Review of a minibinder against a bacterial DUF4864 domain-containing protein

Target sequence: MNSPDQTQNSPAESASPNPKLKPDEVIGLQLEALQKNDIPAPNSGIRTAFRFASPENRAATGPIERFIQLVKNPLYRPLLNHKSVKRAPIVVEDDVAQQRVTVTSADGEQIDYKFTMSKQNGGEYKDCWMTDGVERVSDEERQKELQRIASNNGHTAHQ

Starting minibinder, 79 residues: MEEEKEELAKLTAKDPKLKELAFKILDIASDPNTSEDTFYKSLDKLKENGKDYTLSERSKLFAVVYFLLFVYNEYNYYQ

In silico complex, binder last:
């Protein structure tokens, strides 16, 4: 056992696009960073999420100051400093992946989001999985999906 | 506004159905009298229209959604 002090930096804080990261790992790093959004500095979590935003996503949402305002919109603000998150199994087809997550916000509200990732096939981020978008699932759509799962899937509960 | 229209046109260039709906939502997003609920319900209609999209097409849909959120914020919150 070496040092007991392991609090200097969060791994999520220093994370950047890397071909060795699987798409579910990229999503997890972003969620971990967003959970501690202002550590070590204001909006560090949002800045991490932007580092993993694909070039197409950045074209729509950037620069970073505008991206910060978008994430602080009431639709996406529950991701910031959330209490917990449950993650459904990721679905990967070729170079595209999607994962549904259920966030328990700092206020205790449960919201579903769907991350869509793509593996870059060229450019600076070749072979890196990056975020093309995050969709908030409406309460109506969430209820319809829960009903579909319950009627189609009589044994195994989802996480 | 012409800059927003040009950018949205680039984002939707290869999908005429997405383009038509996205431009209607652009008008909604840029109206400062639009309620938050009205705007977000219009985004739900965009998602429903893209229900049959491939996963790749859905990632482009999300770029459009983020862009429209940005426009809404500029006209309704960031002022």
């Amino acid at each position: 056992m070496n040092s007991p002090d392991q609090t200097q930096n969060s791994p999520a804080e220093s994370a950047s696009p890397n071909p060795k990261l699987k798409p579910d790992e990229v999503i997890g790093l972003q969620l971990e960073a967003l959970q501690k959004n202002d550590i070590p500095a204001p909006n560090s979590g949002i800045r991490t999420a932007f580092r993993f935003a694909s070039p197409e996503n950045r074209a729509a949402t950037g620069p970073i100051e505008r991206f910060i305002q978008l994430v602080k919109n009431p639709l996406y603000r529950p991701l910031l400093n959330h209490k917990s998150v449950k993650r459904a199994p990721i679905v990967v087809e070729d170079d595209v992946a999607q994962q549904r997550v259920t966030v328990t916000s700092a206020d205790g509200e449960q919201i579903d989001y769907k991350f869509t990732m793509s593996k870059q096939n060229g450019g600076e981020y070749k072979d890196c999985w990056m975020t093309d978008g995050v969709e908030r699932v409406s309460d109506e759509e969430r209820q319809k999906e829960l009903q579909r799962i319950a009627s189609n899937n009589g044994h195994t509960a989802h996480q | 506004m012409e800059e927003e229209k040009e950018e949205l046109a680039k984002l939707t260039a290869k999908d005429p159905k997405l383009k038509e709906l996205a431009f209607k939502i652009l008008d909604i997003a840029s109206d400062p009298n639009t309620s938050e609920d009205t705007f977000y319900k219009s985004l739900d209609k965009l998602k429903e229209n893209g229900k049959d999209y491939t996963l790749s097409e859905r990632s482009k849909l999300f770029a459009v959604v983020y862009f429209l959120l940005f426009v809404y914020n500029e006209y309704n919150y960031y002022q």

The site on the DUF4864 protein had a largely nonpolar patch, formed by Thr61, Leu70, Leu75 and Tyr76, beside strands carrying Val96, Thr116 and the stretch from Asp132 to Arg136. The starting binder laid helix 4 across both regions, while helix 3 reached target Asn73, Leu75, Glu135 and Arg136. All structures and effects on binding reported here were computed rather than measured. Each design was made from the current lead, the best sequence up to that point, which at first was the starting binder.

Design 1. Y66H+F70Y changed two aromatic residues on helix 4. Binder Tyr66 had rested against target Thr61, Tyr76 and Gly133 and hydrogen-bonded to the Val134 backbone, while Phe70 lay on target Arg66 and Leu70. With these mutations, predicted affinity fell. The complex could not be modelled reliably, so the new contacts were unknown. More polar rings may have suited this patch poorly.

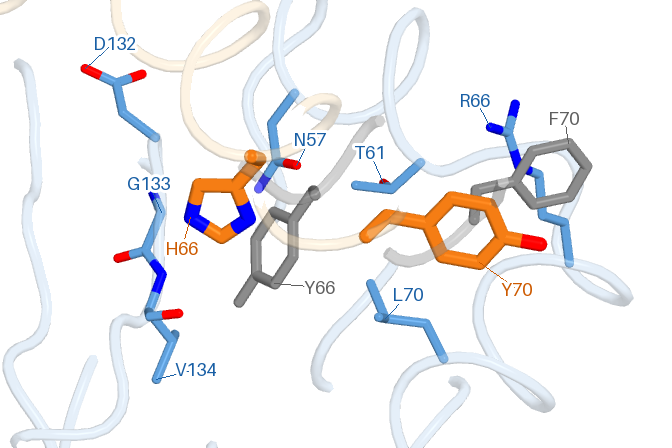
Y66H+F70Y, with old side chains in gray, new ones in orange and target residues, including Thr61, Arg66, Leu70 and Val134, in blue. In every panel, a dashed line is a polar contact in that particular model; the text counts only contacts that most of the models share.

Design 2. L55H+L69N replaced two leucines on helix 4. Leu55 had touched target Glu93, Val96 and Gln98, and Leu69 had sat among target Leu70, Leu75 and Tyr76. Modelled binding deteriorated relative to the current lead. Again no dependable arrangement emerged. Putting an amide at position 69, among nonpolar side chains, was a plausible cause.

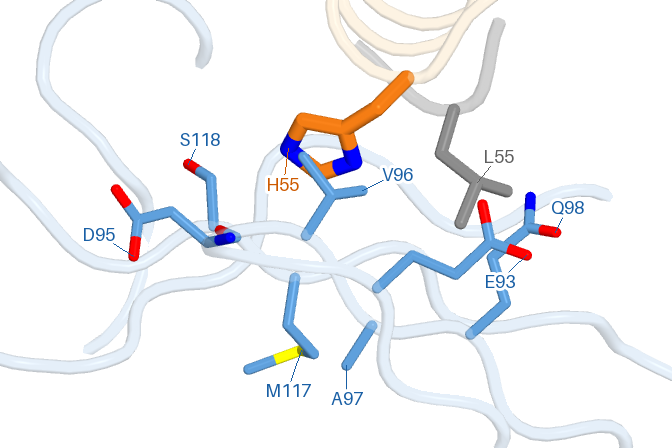
L55H, with the variant superimposed on the earlier pose, near target Glu93, Val96, Gln98 and Ser118.

Design 3. Y40Q+K47Q+F62Y involved both contacting helices. On helix 3, Tyr40 had touched target Leu75 and hydrogen-bonded to target Asn73, and Lys47 had met target Glu135 and the Arg136 backbone. Phe62, on helix 4, had covered target Thr116, Gly133 and Glu135. The predicted effect on binding was neutral. Gln40 lay against target Leu75 and Arg136, Gln47 kept only Glu135, and Tyr62 added contact with Asp132 and a hydrogen bond to Thr116. Gains and losses may have cancelled.

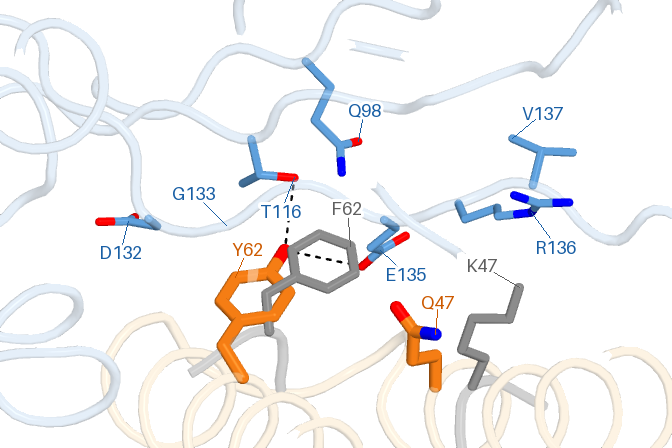
F62Y and K47Q beside target Thr116, Asp132, Gly133, Glu135 and Arg136.

Design 4. Y40L+Y66F+F67Y removed the tyrosines that had hydrogen-bonded to target Asn73 and Val134, and altered binder Phe67, which had no stable contact. Predicted affinity held steady. The binder shifted, with Leu40 grazing target Leu75 and Tyr67 grazing Ala60, while Phe66 settled against target Asn57, Thr61, Phe67, Leu70 and Tyr76. This suggested that the ring at position 66 mattered more than its hydroxyl.

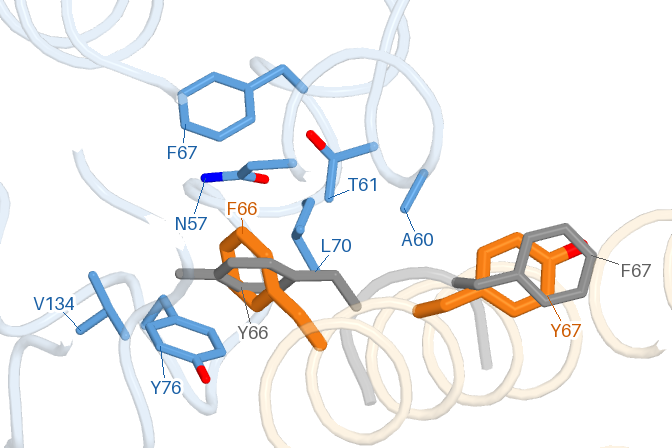
Y66F and F67Y with target Asn57, Ala60, Thr61, Phe67, Leu70 and Tyr76.

Design 5. S59Q+F70M+E74Y lay entirely on helix 4. Ser59 had hydrogen-bonded to target Asp132, Phe70 had covered target Arg66 and Leu70, and Glu74 had no regular partner. Computed binding stayed level with the current lead. In a shifted pose, Gln59 touched target Glu56 and Asp132 and hydrogen-bonded to Ser118, Met70 met target Leu70 and Tyr76, and Tyr74 remained unengaged. Binder Tyr40 and Lys47 lost their hydrogen bonds, perhaps offsetting the new one.

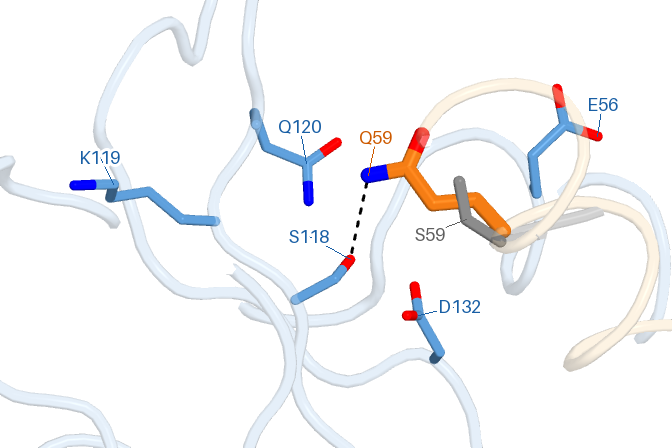
S59Q, with the old binder superimposed on the new pose, near target Glu56, Ser118 and Asp132.

Design 6. F67M+Y78H changed binder Phe67, which had no lasting contact, and Tyr78 in the terminal loop, which had brushed target Gln69. The prediction for binding was neutral. Neither new residue engaged the target. Binder Tyr40 lost its hydrogen bond to target Asn73, apparently at little cost.

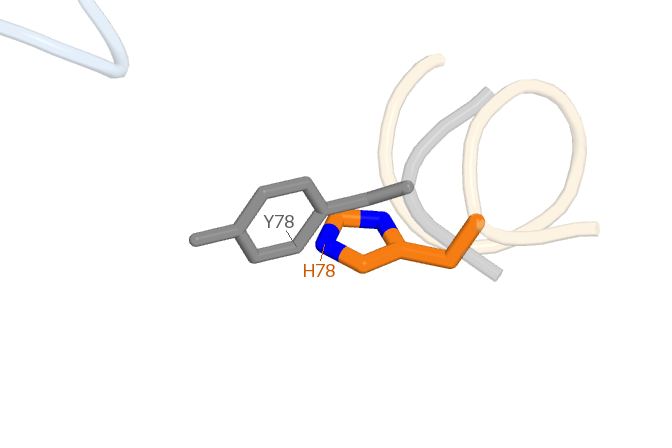
Y78H, with the old binder superimposed on the new pose and no target residue near enough to draw.

Design 7. K47L+Y78N replaced the lysine that had lain along target Glu135 and bonded to the Arg136 backbone, together with the tyrosine near target Gln69. Expected affinity was about the same, so the starting binder remained the current lead. Leu47 kept the Glu135 contact without the hydrogen bond, and Asn78 only skimmed Gln69. A positive charge at position 47 therefore seemed dispensable.

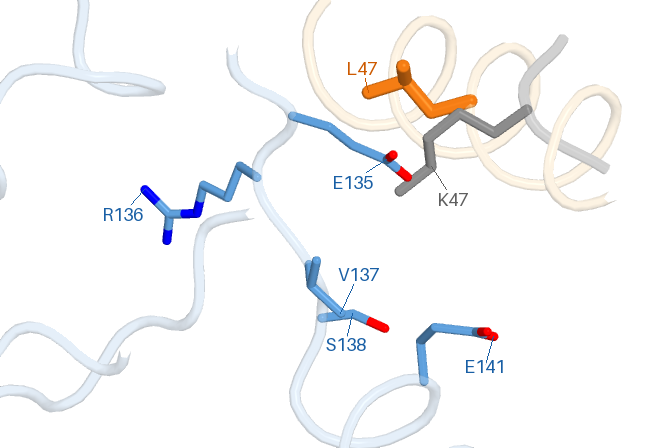
K47L beside target Glu135, Arg136, Ser138 and Glu141.

Design 8. Y40L+L55H replaced the helix 3 tyrosine that had met target Asn73 and Leu75, and the helix 4 leucine that had met target Glu93, Val96 and Gln98. Predicted binding improved greatly, and this became the current lead. The binder moved so that Leu40 fitted against target Leu75, Arg136 and Ser138, and His55 hydrogen-bonded to target Ser118. Binder Glu36 and Phe39 also closed around Leu75, and fuller burial of that leucine may have driven the gain. Both mutations had appeared with other partners without benefit, in designs 2 and 4, so neither could be credited alone.

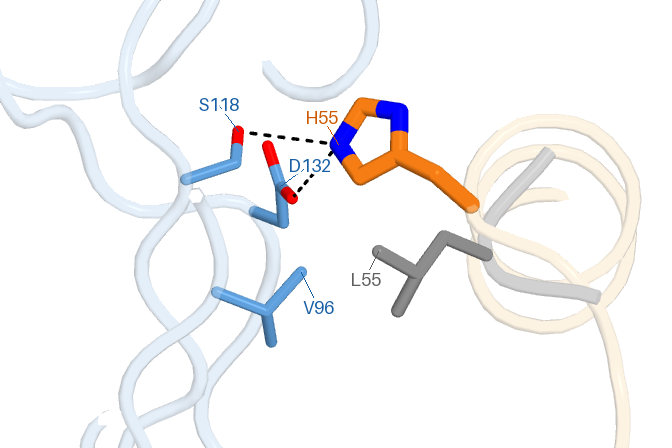
L55H, with the old binder superimposed on the new pose, near target Val96, Ser118 and Asp132.

Design 9. K47F+F62W altered two residues facing the target's strands. In the current lead, Lys47 had formed a salt bridge with target Glu135, and Phe62 had covered target Thr116, Asp132, Gly133 and Glu135. The computed effect on binding was favorable, and both mutations were carried forward. Phe47 lay against Glu135, and Trp62 kept the earlier contacts while extending to target Val134. Glycine leaves a strand's backbone exposed, so the surface around Gly133 probably suited a broad, flat indole. Together the rings apparently outweighed the lost salt bridge and a new approach of binder Asp44 to the similarly charged Glu135.

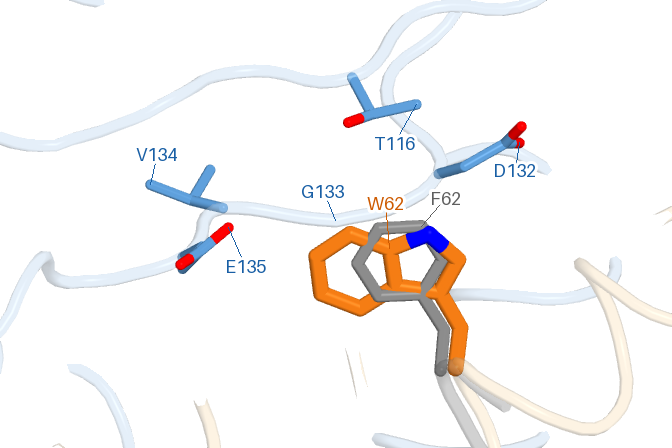
F62W with target Thr116 and Asp132 through Glu135.

Design 10. R58Y+F70A changed two helix 4 residues. Arg58 had made only glancing contact with target Asp95 and Val96, whereas Phe70 had sat against target Thr61, Arg66 and Leu70. Predicted affinity fell sharply. Tyr58 scarcely reached target Thr116, and Ala70 retained only a light touch on Leu70. Uncompensated loss of packing at position 70 was a likely cause, although the tyrosine may have contributed.

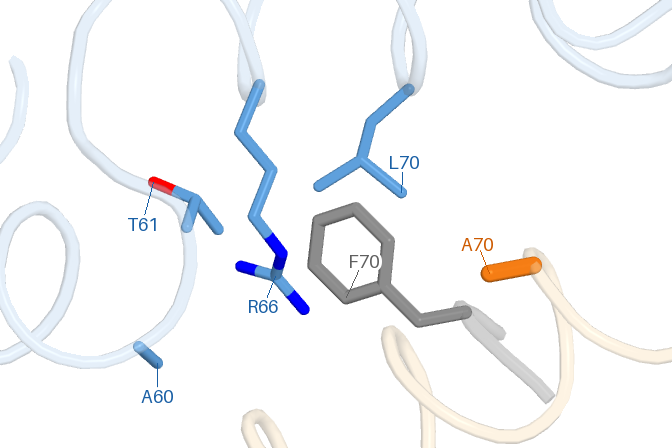
F70A facing target Ala60, Thr61, Arg66 and Leu70.

Design 11. S59K+F70N replaced the same phenylalanine, along with Ser59, which by then hydrogen-bonded to target Glu56. Modelled binding held steady against the current lead, which was retained. Asn70 only grazed target Arg66 and Leu70, but Lys59 formed a salt bridge with Glu56, and a shift in pose paired binder Glu36 with target Arg77. These charge pairs may have made up for the missing ring.

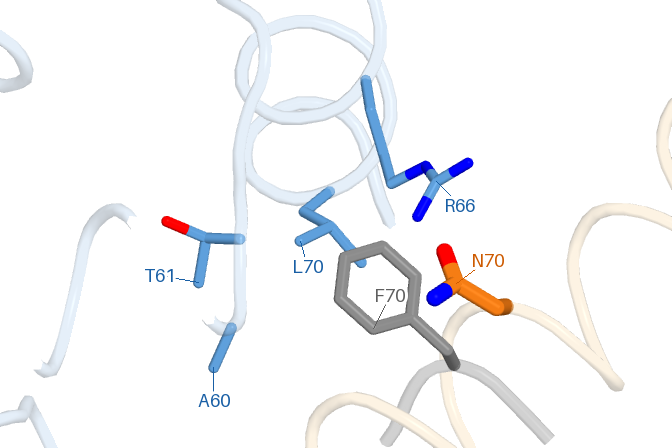
F70N facing target Ala60, Thr61, Arg66 and Leu70.

Design 12. W62F+N73D restored phenylalanine where Trp62 had spanned target Thr116 and Asp132 through Glu135, and put an acid where binder Asn73 had touched the target's own Asn73. The prediction for binding was strongly unfavorable. Phe62 no longer reached Thr116, although Asp73 gained a hydrogen bond to target Asn73. The pose shifted, and binder Asp37 parted from target Asp139. The smaller ring, the cost of partly burying a new charge, or both could have been responsible.

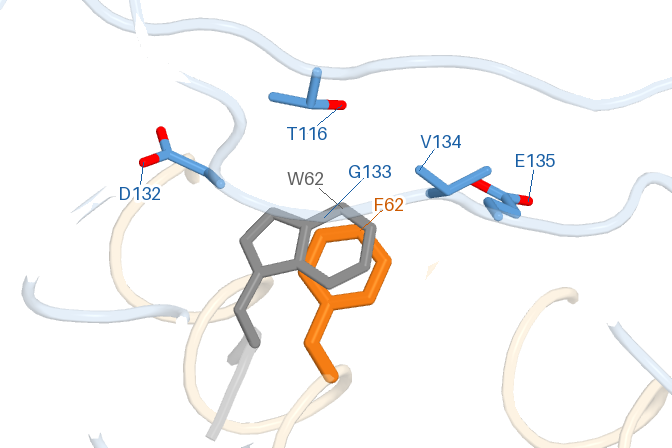
W62F with target Thr116 and Asp132 through Glu135.

Design 13. D37G+D44L+Y66Q removed two helix 3 acids and a helix 4 ring. Asp37 had hydrogen-bonded to the backbone of target Asp139 and Asp44 to target Ser138, both close to like charges. Tyr66 had contacted target Ala60, Thr61, Leu70, Gly133 and the Val134 backbone. Expected affinity dropped steeply. In an altered pose, Gly37 made no stable contact, Leu44 met target Leu75, Arg136 and Ser138, and Gln66 kept only Thr61 and Leu70. Binder Glu36 and Phe39 also left Leu75. Losing the ring, and perhaps loosening the helix with glycine, probably outweighed any relief of repulsion.

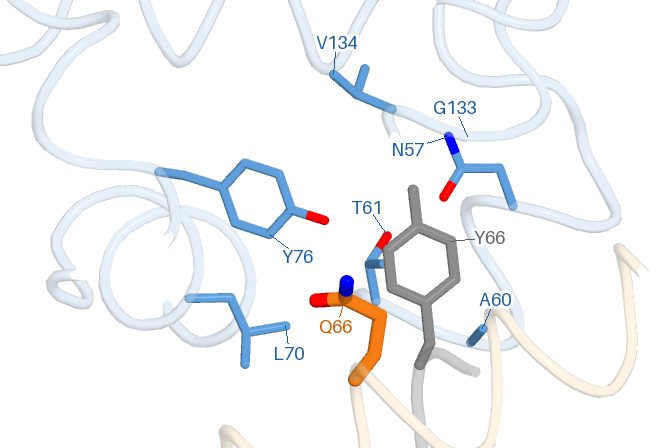
Y66Q among target Ala60, Thr61, Leu70, Tyr76, Gly133 and Val134.

Design 14. D37N+K41P changed the aspartate next to target Asp139 and the helix 3 lysine that had formed a salt bridge with target Glu140. Computed binding roughly matched the current lead, and neither mutation was kept. Asn37 lost contact, while Pro41 rested on target Ser138 and Glu140. Binder Tyr66 moved its hydrogen bond from the backbone of target Val134 to that of Asp132. Removing a repulsion may have balanced the lost attractions.

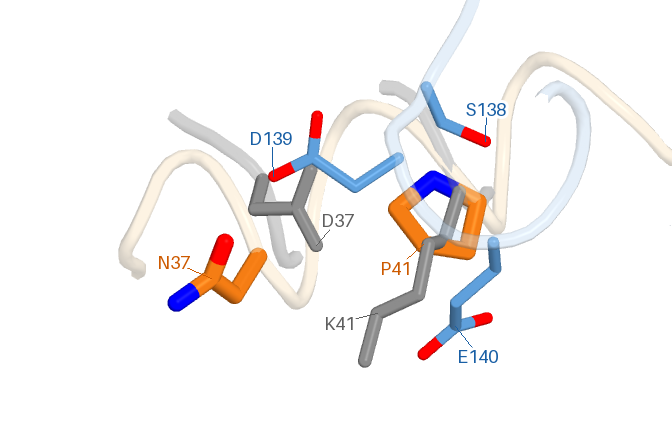
D37N+K41P near target Ser138, Asp139 and Glu140.

Design 15. R58V+F70W shortened the arginine that had skimmed target Asp95 and Val96, and enlarged the ring lying on target Thr61, Arg66 and Leu70. The predicted effect on binding was unfavorable. Trp70 touched target Arg66 and Gln69 but had left Thr61 and Leu70. Val58 met target Asp132, and binder His55 gained hydrogen bonds to target Ser118 and the Lys119 backbone. The indole may have been too bulky for the phenylalanine's niche, though its effect was not separated from that of losing Arg58.

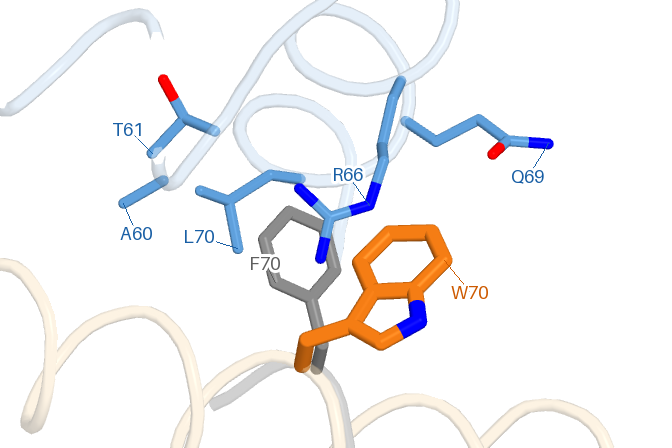
F70W with target Ala60, Thr61, Arg66, Gln69 and Leu70.

Design 16. I28L+E48K+Y78N changed residues on helix 2, helix 3 and the terminal loop, none of which had consistently touched the target in the current lead. Predicted affinity rose, and the mutations were kept. The new residues made no stable contacts either, so the contacts did not explain the gain. A longer-range benefit from replacing glutamate with lysine near an acidic target surface was possible but untested.

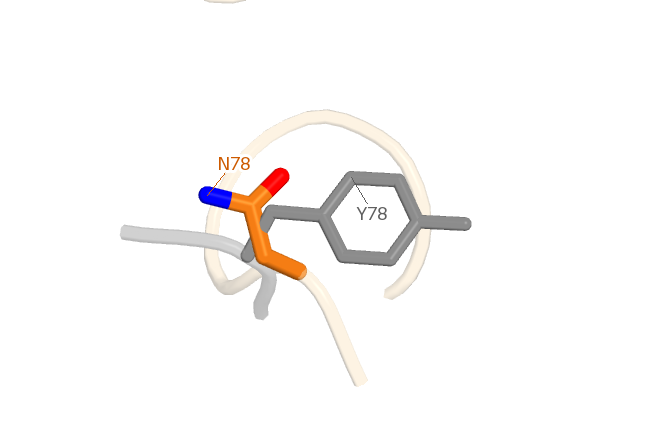
Y78N, with no target residue near enough to draw.

Design 16 was the best overall. It carried I28L+Y40L+K47F+E48K+L55H+F62W+Y78N, had a confidently modelled interface and was predicted to bind far better than the starting binder.

Final sequence: MEEEKEELAKLTAKDPKLKELAFKILDLASDPNTSEDTFLKSLDKLFKNGKDYTHSERSKLWAVVYFLLFVYNEYNYNQ

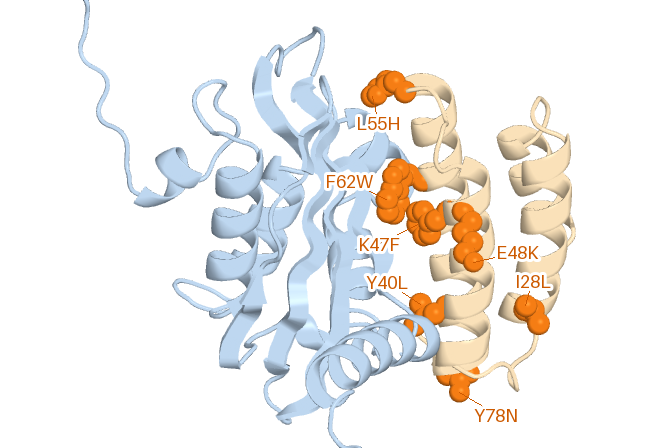
The whole final complex, with the target in pale blue, the binder in pale orange and side chains that differ from the start as orange spheres.

The predictions favored an aromatic face on helix 4: Trp62 over target Thr116 and Asp132 through Glu135, with Tyr66 and Phe70 on target Thr61 and Leu70. Position 66 tolerated phenylalanine. Position 70 tolerated methionine or asparagine in designs that also gained contacts at position 59, where a hydrogen-bond donor or positive charge suited target Glu56. Binder Leu69, Tyr72, Asn73 and Tyr77 extended this face along the target loop from Asn73 to Tyr76.

On helix 3, the predictions favored nonpolar cover for target Leu75 from Leu40 and Phe39, with Phe47 lying along target Glu135. The nearby charged contacts of binder Asp37 and Lys41 appeared replaceable. His55 arrived with the largest gain, but its bond to target Ser118 did not persist in the final interface, leaving its role uncertain.

The predictions disfavored designs with histidine or glutamine at binder position 66, asparagine at 69, alanine, tyrosine or tryptophan at 70, a replacement for Arg58, or a return to Phe62 alongside Asp73. Each of these came with other mutations, so the individual preferences were inferred. Overall, well-fitted packing on the target's strands and nonpolar patch seemed to matter more for predicted binding than added hydrogen bonds.